# Mutating an antibody against a Chitinophaga T9SS protein

The target is the T9SS C-terminal target domain-containing protein from Chitinophaga.

Target sequence: MYCWSLLFFIHINVTDMQQLPANKGRVRIQVPSLAFEQGTVQCTIYDAQQMPVRMIPLEAGHVRGVYTLQLASLPSGEYTVQVKGQQLAVKLEH

Starting antibody Fv, with VH and VL each numbered sequentially: VH: EVKLEESGGGLVQPGGSMKLSCVASGFTLNRFIMNWVRQSPEKGLEWVAEIMVLTSGDVTYYAESVKGRFTISSDKSKRSVYLQMNNLRAEDTGIYFCSLLILDNDYWGQGTLVTVSS VL: QAVVTQESALTTSPGETVTLTCRSSTGIDEDKHYVNWVQEKPDHLFTGLIGGTDNRIPGVPARFSGSLIGDKAALTITGAQTDDEAIYFCALTPKNTMVFGGGTKLTVL

This is the structural model for those sequences.
Amino acid sequence: MYCWSLLFFIHINVTDMQQLPANKGRVRIQVPSLAFEQGTVQCTIYDAQQMPVRMIPLEAGHVRGVYTLQLASLPSGEYTVQVKGQQLAVKLEH
Amino acid sequence: EVKLEESGGGLVQPGGSMKLSCVASGFTLNRFIMNWVRQSPEKGLEWVAEIMVLTSGDVTYYAESVKGRFTISSDKSKRSVYLQMNNLRAEDTGIYFCSLLILDNDYWGQGTLVTVSS
Amino acid sequence: QAVVTQESALTTSPGETVTLTCRSSTGIDEDKHYVNWVQEKPDHLFTGLIGGTDNRIPGVPARFSGSLIGDKAALTITGAQTDDEAIYFCALTPKNTMVFGGGTKLTVL
Repeated sequence: MYCWSLLFFIHINVTDMQQLPANKGRVRIQVPSLAFEQGTVQCTIYDAQQMPVRMIPLEAGHVRGVYTLQLASLPSGEYTVQVKGQQLAVKLEH
Repeated sequence: EVKLEESGGGLVQPGGSMKLSCVASGFTLNRFIMNWVRQSPEKGLEWVAEIMVLTSGDVTYYAESVKGRFTISSDKSKRSVYLQMNNLRAEDTGIYFCSLLILDNDYWGQGTLVTVSS
Repeated sequence: QAVVTQESALTTSPGETVTLTCRSSTGIDEDKHYVNWVQEKPDHLFTGLIGGTDNRIPGVPARFSGSLIGDKAALTITGAQTDDEAIYFCALTPKNTMVFGGGTKLTVL
């Protein structure tokens, strides 16, 4: 029985991140921990092939940790949002 | 169908205490945001307190006018949120509503009347 | 603390398009804030309409829409109906708090 280092990393990175309803090429996410932080945090968007397609700086301290990502230039589909080593599967719709 | 039911309101003298309850049903998420909002003729709608119920723990916020006197809490197993109100003042009089945010969808209860009067 | 301002009253007619506005003394930034709209009918019956600035809550009629117009949040009713006569509040989140506007009384004649 191994390797709890990867499974442990997955368990440690369980998050309260979630997608909120949005349309018109926007993706709204909630990252509650950022509501109490300062500074800039990097948000990376990966496509279905796990290739990075956007890197977006997030200003910490938004209410409830809610952010609107303007992704209208990307095709509709499934993406992965990564913030502070935590990942969330999201749907983008136009 | 999401349903909210407030209870616990009534008449109380200044300086007294009261506990409000809000029971929510019709949803299965283990993460939600609940607010207490009060309405009075003098101030209209006034936000009172918020609790974010998260898997990592609860996060609470309070309006400045109630800080130190009111405490919001939750019981996840009963899908309930409470507002403990201490050292009540006449200006706390109003109809208290709980509102539930699930993925930004805002649901409101019917309210419970709190009257603080001698 | 931010001051949220709404028109005190507006009058429209059935079938007309009317826009209610919500302004913050500290401004509204789509990336940092969001606006909820709620309807109040007698007696103290509150119904959520719009969350997240432009998301219509399930079950809310399609004639209701939310948006940002310039520096203001807006609730637009396209084809107003007589039962839309109500008080409409916006709630804005400028910081770690929630602030309600004073409400707009909409009359449909």

Every structure and binding outcome here is a prediction drawn from a modeled interface, not a measurement.

## Step 1: VH Leu54His and VL Pro94Trp

What happens to binding when the antibody carries VH Leu54His and VL Pro94Trp?

Result: Binding probably deteriorates. In the starting design, VH Leu54 in CDR-H2 rests against target Asp16 and Pro32, while VL Pro94 in CDR-L3 grazes target Val63. The variant has no reliable modeled position, so neither the added polarity nor the added bulk can be singled out. The starting design remains the parent, the best design so far.

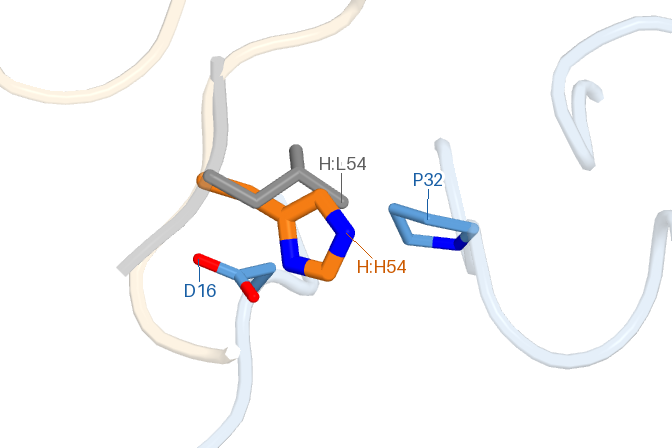
VH Leu54His, laid onto the parent's pose near target Asp16 and Pro32, with the old side chain gray, the new one orange and target residues blue. Here and below, any dashes link polar atoms that lie close in one sampled model; the discussion ignores those that don't recur across predictions.

## Step 2: VH Leu103Ile and VL Met98Gln

Is VH Leu103Ile with VL Met98Gln a gain-of-affinity pair?

Result: No, it reduces predicted affinity. VH Leu103 in CDR-H3 lightly brushes target Gln18 through Pro21, and VL Met98 in CDR-L3 just reaches target Arg64. Such faint contacts do not explain the loss, and the variant cannot be placed with confidence. The parent stays.

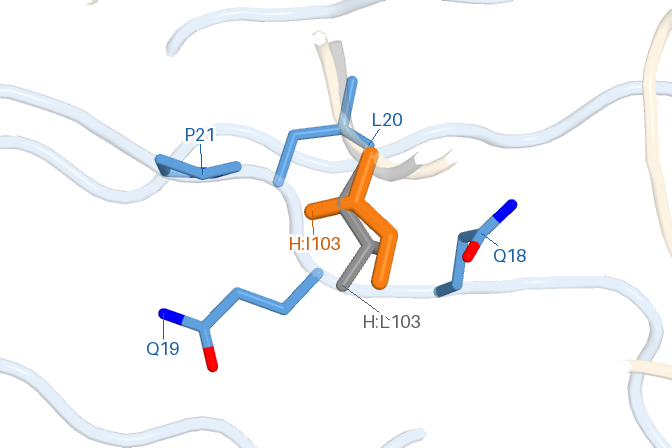
VH Leu103Ile beside target Gln18, Gln19, Leu20 and Pro21.

## Step 3: VH Ile33Leu and VH Ser56Arg

Judge the variant with VH Ile33Leu and VH Ser56Arg: does binding drop?

Result: Yes, it is predicted to drop. VH Ile33 in CDR-H1 leans on target Arg64, and VH Ser56 in CDR-H2 hydrogen-bonds to target Asp16 through both backbone and side chain. Arginine complements aspartate in charge but may not fit where serine does. With the variant's pose uncertain, either mutation could be responsible, and neither is kept.

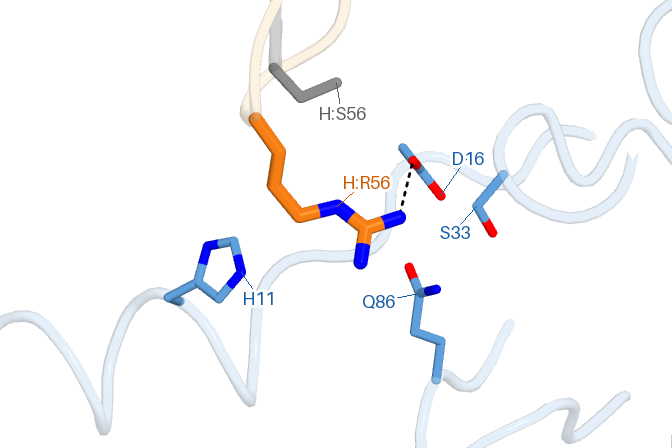
VH Ser56Arg with target His11, Asp16, Ser33 and Gln86.

## Step 4: VL Thr93Met

How does binding respond to VL Thr93Met?

Result: It is predicted to weaken. VL Thr93 in CDR-L3 sits against target Val63. A longer, nonpolar methionine is a plausible partner for valine, but in this parent it yields no dependable pose, leaving the loss unexplained. The parent is unchanged.

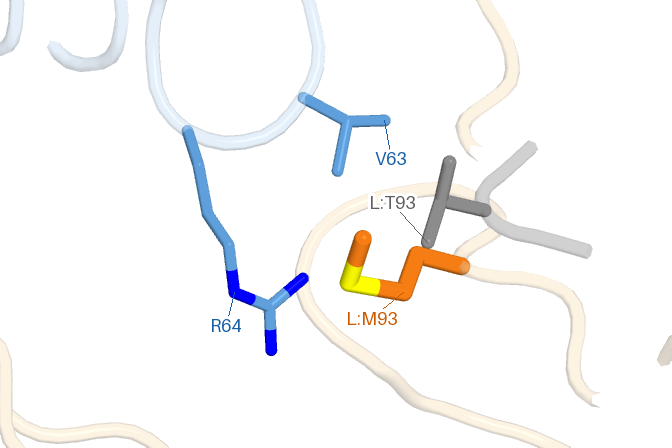
VL Thr93Met near target Val63 and Arg64.

## Step 5: VL Glu30Asp

Is VL Glu30Asp a gain-of-affinity mutation?

Result: No, predicted affinity is about the same. Either acid at this CDR-L1 position forms a salt bridge with target Arg26 and a hydrogen bond with target Gln70. The shorter side chain apparently reaches both partners without adding anything, and the parent keeps glutamate.

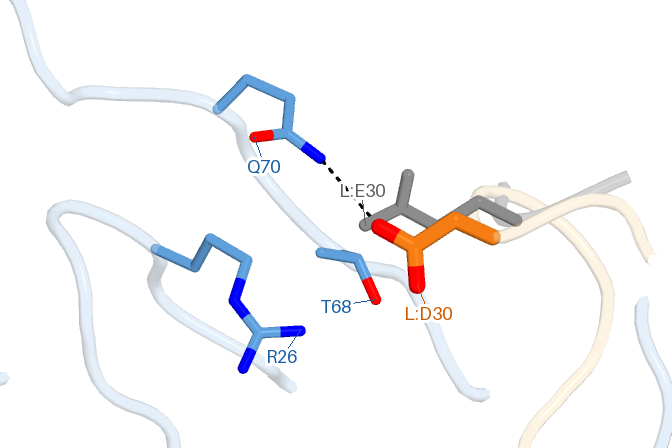
VL Glu30Asp with target Arg26, Thr68 and Gln70.

## Step 6: VH Glu50Gln and VH Asp104Pro

Consider VH Glu50Gln together with VH Asp104Pro: does binding fall?

Result: Yes, modeled binding falls. In the parent, VH Glu50 in CDR-H2 forms a salt bridge with target Arg64, and VH Asp104 in CDR-H3 forms one with target Arg28. Removing both negative charges plausibly costs these pairings, and proline may also reshape the loop, though the variant's placement is too uncertain to tell. Both acids stay.

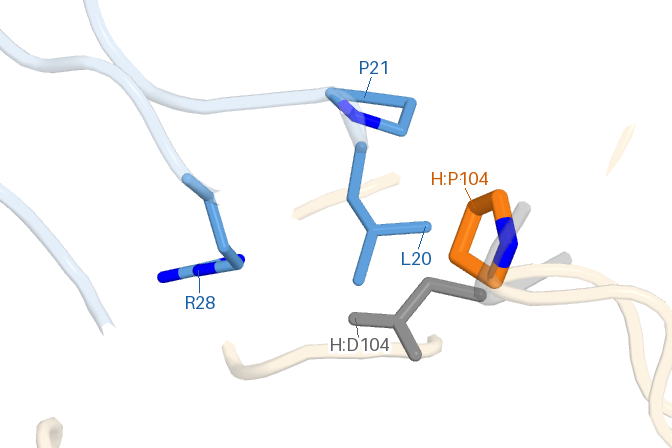
VH Asp104Pro near target Leu20, Pro21 and Arg28.

## Step 7: VH Arg31Ile and VH Leu54Phe

What happens to binding with VH Arg31Ile and VH Leu54Phe?

Result: Binding probably improves. VH Arg31 in CDR-H1 touches target Asp16 and hydrogen-bonds to the backbone of target Asp16 and Met17. Isoleucine gives up those bonds but nestles against target Asp16, Met17, Gln18 and Pro32. VH Phe54 keeps leucine's contacts and also reaches target Phe36.

Elsewhere, VH Met52 gains contact with target Pro32, while VL Tyr34 and VL Asn55 lose hydrogen bonds. Better nonpolar packing around target Pro32 seems to outweigh the losses, although the credit cannot be divided. Both mutations enter the parent.

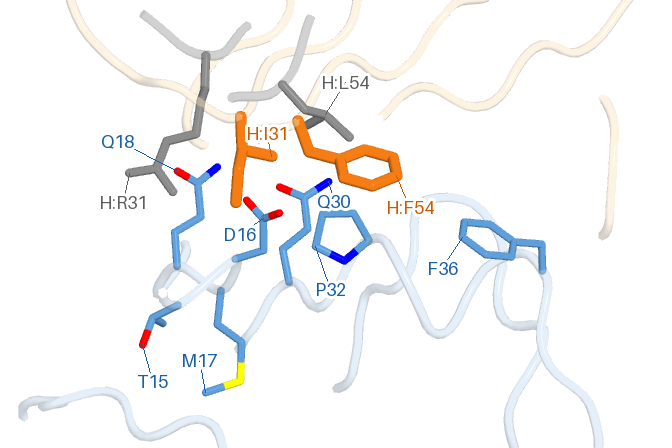
VH Arg31Ile and VH Leu54Phe among target Asp16, Met17, Gln18, Pro32 and Phe36.

## Step 8: VL Asn55His

Does VL Asn55His bring a gain in affinity?

Result: Yes, predicted affinity improves. Both side chains at this CDR-L2 position lie against target Pro21, but histidine's flat ring may cover the proline better. VH Asp104 now also meets target Pro21, and VL Lys32 regains a contact with target His62 lost in step 7. The mutation is carried forward.

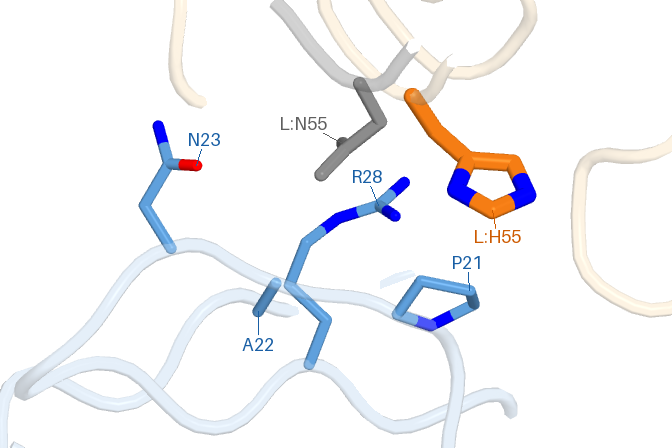
VL Asn55His beside target Pro21, Ala22, Asn23 and Arg28.

## Step 9: VH Ile31Leu and VH Ile33Gln

Judge VH Ile31Leu combined with VH Ile33Gln: does binding drop?

Result: Yes, predicted binding drops sharply. Both mutations alter CDR-H1: one changes the branching of the side chain facing target Asp16 through Gln18 and Pro32, and the other replaces a nonpolar neighbor of target Arg64 with an amide. Either could spoil the fit, and no trustworthy pose emerges to distinguish them. Both isoleucines stay.

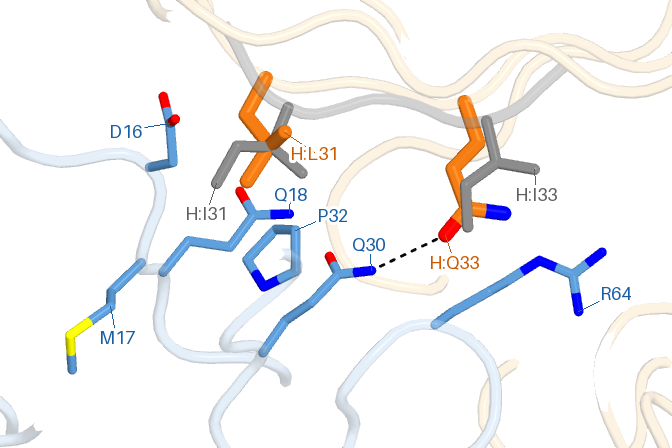
VH Ile31Leu and VH Ile33Gln with target Asp16, Met17, Gln18, Pro32 and Arg64.

## Step 10: VH Leu29Asn and VL Thr93Met

What becomes of binding when the antibody carries VH Leu29Asn and VL Thr93Met?

Result: It is predicted to improve. VH position 29 in CDR-H1 only skims target Gln18, before and after. VL Thr93 has only glancing contact with target Val63 and Arg64 in this parent, whereas methionine settles against the valine. VL Tyr34 gains a hydrogen bond to target Thr68, and VL Asp54 trades a hydrogen bond to target Asn23 for a salt bridge with target Arg26.

The same methionine fares worse in step 4, so its effect may depend on the intervening mutations, or the gain may come from VH Asn29. Both mutations join the parent.

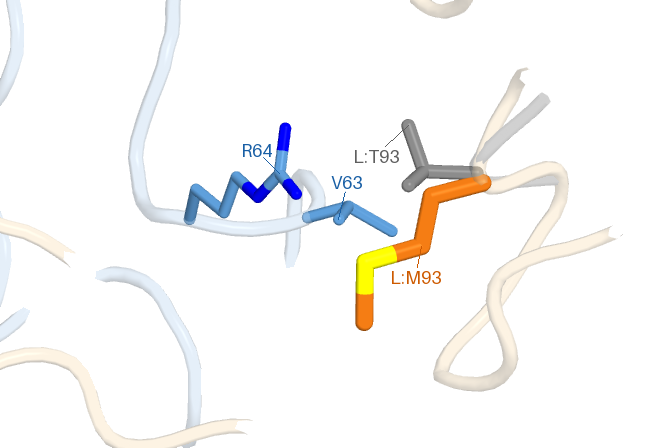
VL Thr93Met beside target Val63 and Arg64.

## Step 11: VH Met52Gln and VL Tyr34Trp

Is VH Met52Gln with VL Tyr34Trp a gain-of-affinity combination?

Result: No, it lowers computed affinity. VH Met52 in CDR-H2 spans target Pro32 and Arg64, while glutamine retains only the arginine. Tryptophan in CDR-L1 preserves VL Tyr34's packing against target Arg28 and Val66 but loses its hydrogen bond to target Thr68. VH Ile31 also loses touch with target Met17. This step alone cannot apportion the cost, and the parent stands.

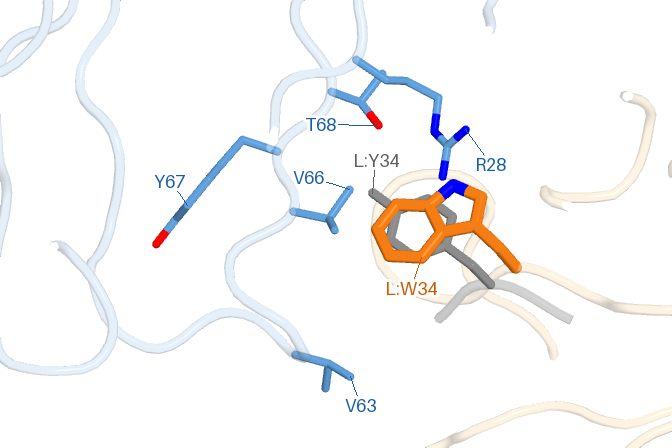
VL Tyr34Trp with target Arg28, Val63, Val66, Tyr67 and Thr68.

## Step 12: VL Asp31Tyr and VL Met93Leu

Weigh VL Asp31Tyr with VL Met93Leu: does binding decline?

Result: Yes, it is expected to decline. VL Asp31 in CDR-L1 hardly engages the target, whereas tyrosine lies against target Thr68 and hydrogen-bonds to target Gln70. However, VL Leu93 contacts target Arg64 in place of Val63, VL Tyr34 loses its bond to target Thr68, and VL Asp54 loses its bridge to target Arg26. The new contacts apparently fail to repay these losses, and neither mutation is kept.

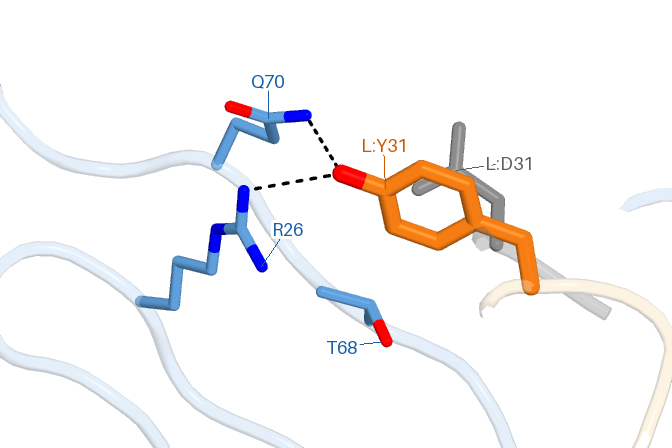
VL Asp31Tyr near target Arg26, Thr68 and Gln70.

## Step 13: VH Ile31His

What does VH Ile31His do to binding?

Result: Predicted binding deteriorates greatly. Histidine touches target Thr15 and Asp16 and hydrogen-bonds to the latter, but gives up isoleucine's contacts with target Met17, Gln18 and Pro32. VH Met52 loses that proline too. This single mutation suggests that a hydrogen bond is a poor substitute for nonpolar packing here. Isoleucine stays.

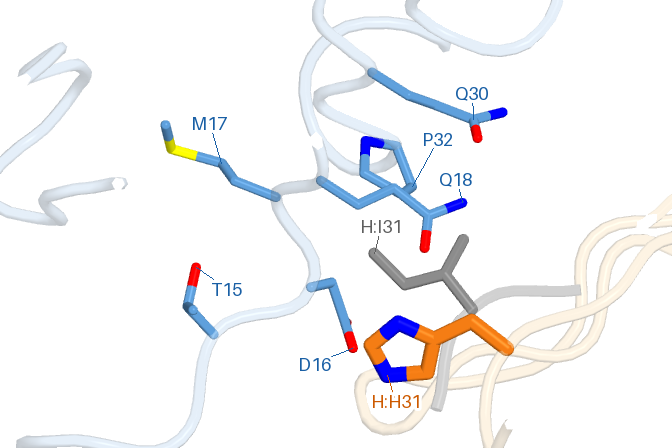
VH Ile31His among target Thr15, Asp16, Met17, Gln18 and Pro32.

## Step 14: VH Phe54Met

Is VH Phe54Met a gain-of-affinity mutation?

Result: No, it reduces predicted affinity. In this parent VH Phe54 rests on target Pro32, and methionine does likewise, so the contacts alone do not explain the difference. A rigid aromatic face may suit proline better than a flexible chain does. Phenylalanine is retained.

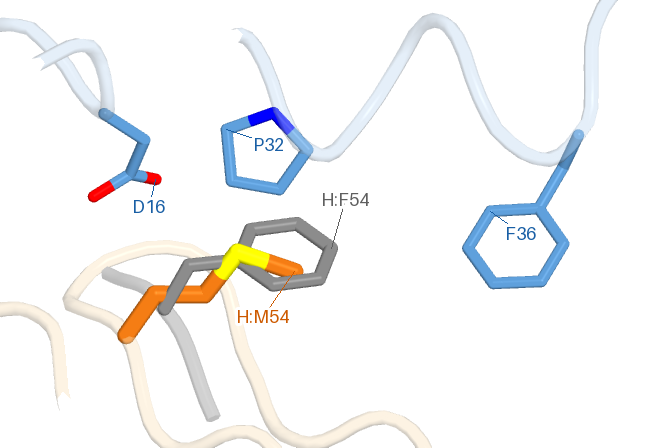
VH Phe54Met beside target Asp16, Pro32 and Phe36.

## Step 15: VL Tyr34Trp

Judge VL Tyr34Trp on its own: does binding drop?

Result: No, predicted binding holds about steady. Tryptophan again covers target Arg28 and Val66 without bonding to target Thr68, which VL Asp31 now touches. That hydrogen bond therefore looks dispensable, pointing to VH Met52Gln as the likelier cause of the loss in step 11. The parent keeps tyrosine.

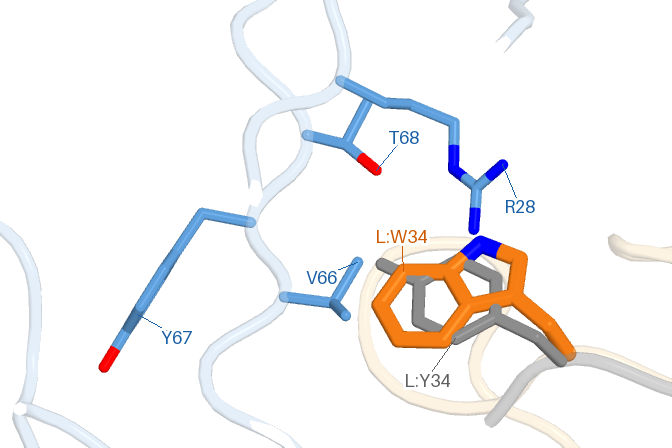
VL Tyr34Trp near target Arg28, Val66, Tyr67 and Thr68.

## Step 16: VH Ile31Ser and VL Tyr34Glu

What happens to binding with VH Ile31Ser and VL Tyr34Glu?

Result: It is predicted to become far weaker. Serine replaces isoleucine's broad packing with a hydrogen bond to target Asp16, and glutamate replaces tyrosine's contacts with a salt bridge to target Arg28. Despite some gains elsewhere, VH Met52 parts from target Pro32, and VL Met93 from target Val63. Polar pairing again seems unable to replace packing, though each mutation's share is unknown. Neither is kept.

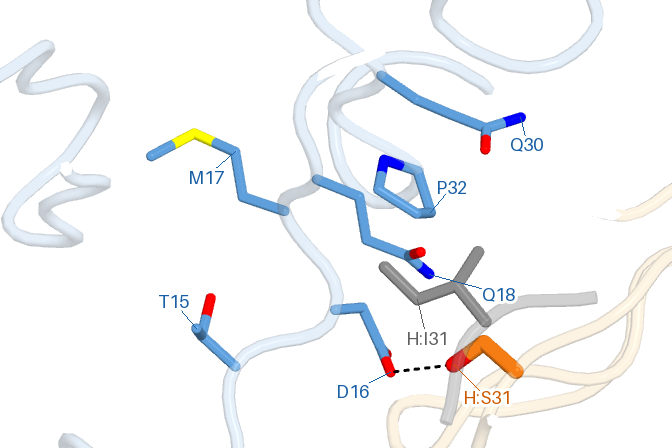
VH Ile31Ser with target Asp16, Met17, Gln18, Gln30 and Pro32.

## Step 17: VH Ile102Val and VL Tyr34Trp

Do VH Ile102Val and VL Tyr34Trp together raise affinity?

Result: No, modeled affinity is essentially unchanged. VH position 102 in CDR-H3 makes no lasting target contact with either side chain, and tryptophan once more preserves the packing against target Arg28 and Val66. Set beside step 15, this suggests that trimming the isoleucine matters little. The parent stays.

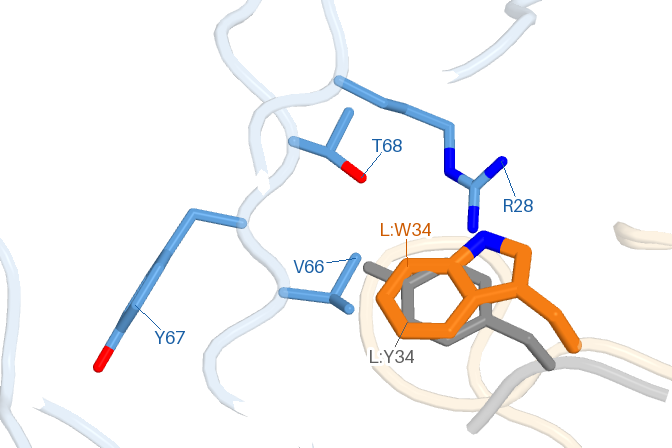
VL Tyr34Trp beside target Arg28, Val66, Tyr67 and Thr68.

## Step 18: VH Asn30Tyr

Consider VH Asn30Tyr: does binding fall?

Result: No, it is predicted to stay roughly level. VH Asn30 in CDR-H1 only grazes target Val14, and tyrosine finds no consistent partner. A larger ring apparently adds little without a surface to rest on, and the mutation is not kept.

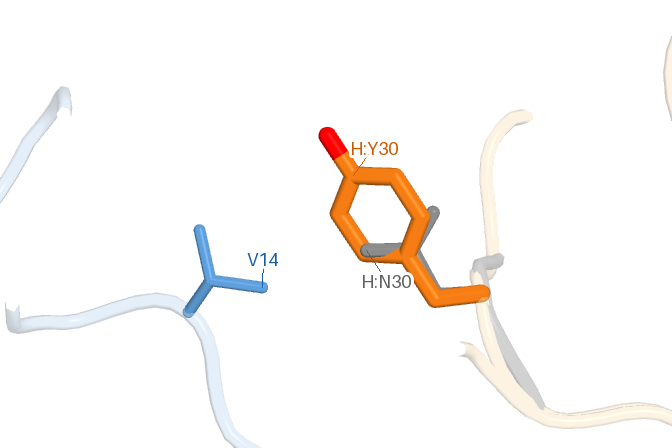
VH Asn30Tyr near target Val14.

## What this target wants from a binder

The best design is the parent formed in step 10, carrying VH Leu29Asn, Arg31Ile and Leu54Phe with VL Asn55His and Thr93Met. Its predicted binding is far better than the starting design's, and its interface is modeled with moderate confidence.

Final sequence: VH: EVKLEESGGGLVQPGGSMKLSCVASGFTNNIFIMNWVRQSPEKGLEWVAEIMVFTSGDVTYYAESVKGRFTISSDKSKRSVYLQMNNLRAEDTGIYFCSLLILDNDYWGQGTLVTVSS VL: QAVVTQESALTTSPGETVTLTCRSSTGIDEDKHYVNWVQEKPDHLFTGLIGGTDHRIPGVPARFSGSLIGDKAALTITGAQTDDEAIYFCALMPKNTMVFGGGTKLTVL

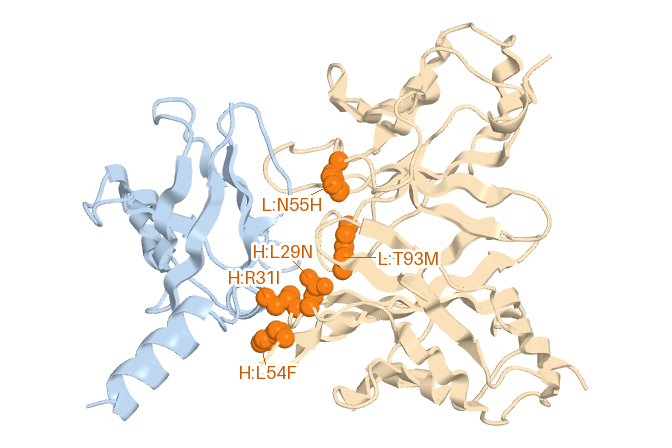
The final complex, with the target pale blue, the antibody pale orange and side chains that differ from the start as orange spheres.

The predictions most clearly favor nonpolar packing around target Pro32 and the stretch from Asp16 to Gln18. That means isoleucine at VH 31, phenylalanine at VH 54 and probably methionine at VH 52. On the other chain, they favor histidine at VL 55 against target Pro21 and accept either tyrosine or tryptophan at VL 34 against target Arg28 and Val66. VL Met93 meets target Val63, but is favored only in combination with other mutations.

The preferred model also pairs acids with the target's arginines: VH Glu50 with Arg64, VH Asp104 with Arg28 and VL Asp54 with Arg26. It keeps nonpolar VH Ile33 against target Arg64 and small, polar VH Ser56 bonded to target Asp16, although no step tests any of these residues alone.

The predictions argue against polar side chains at VH 31, removing the VH Glu50 and Asp104 charges together, and giving up broad packing for an isolated hydrogen bond or salt bridge.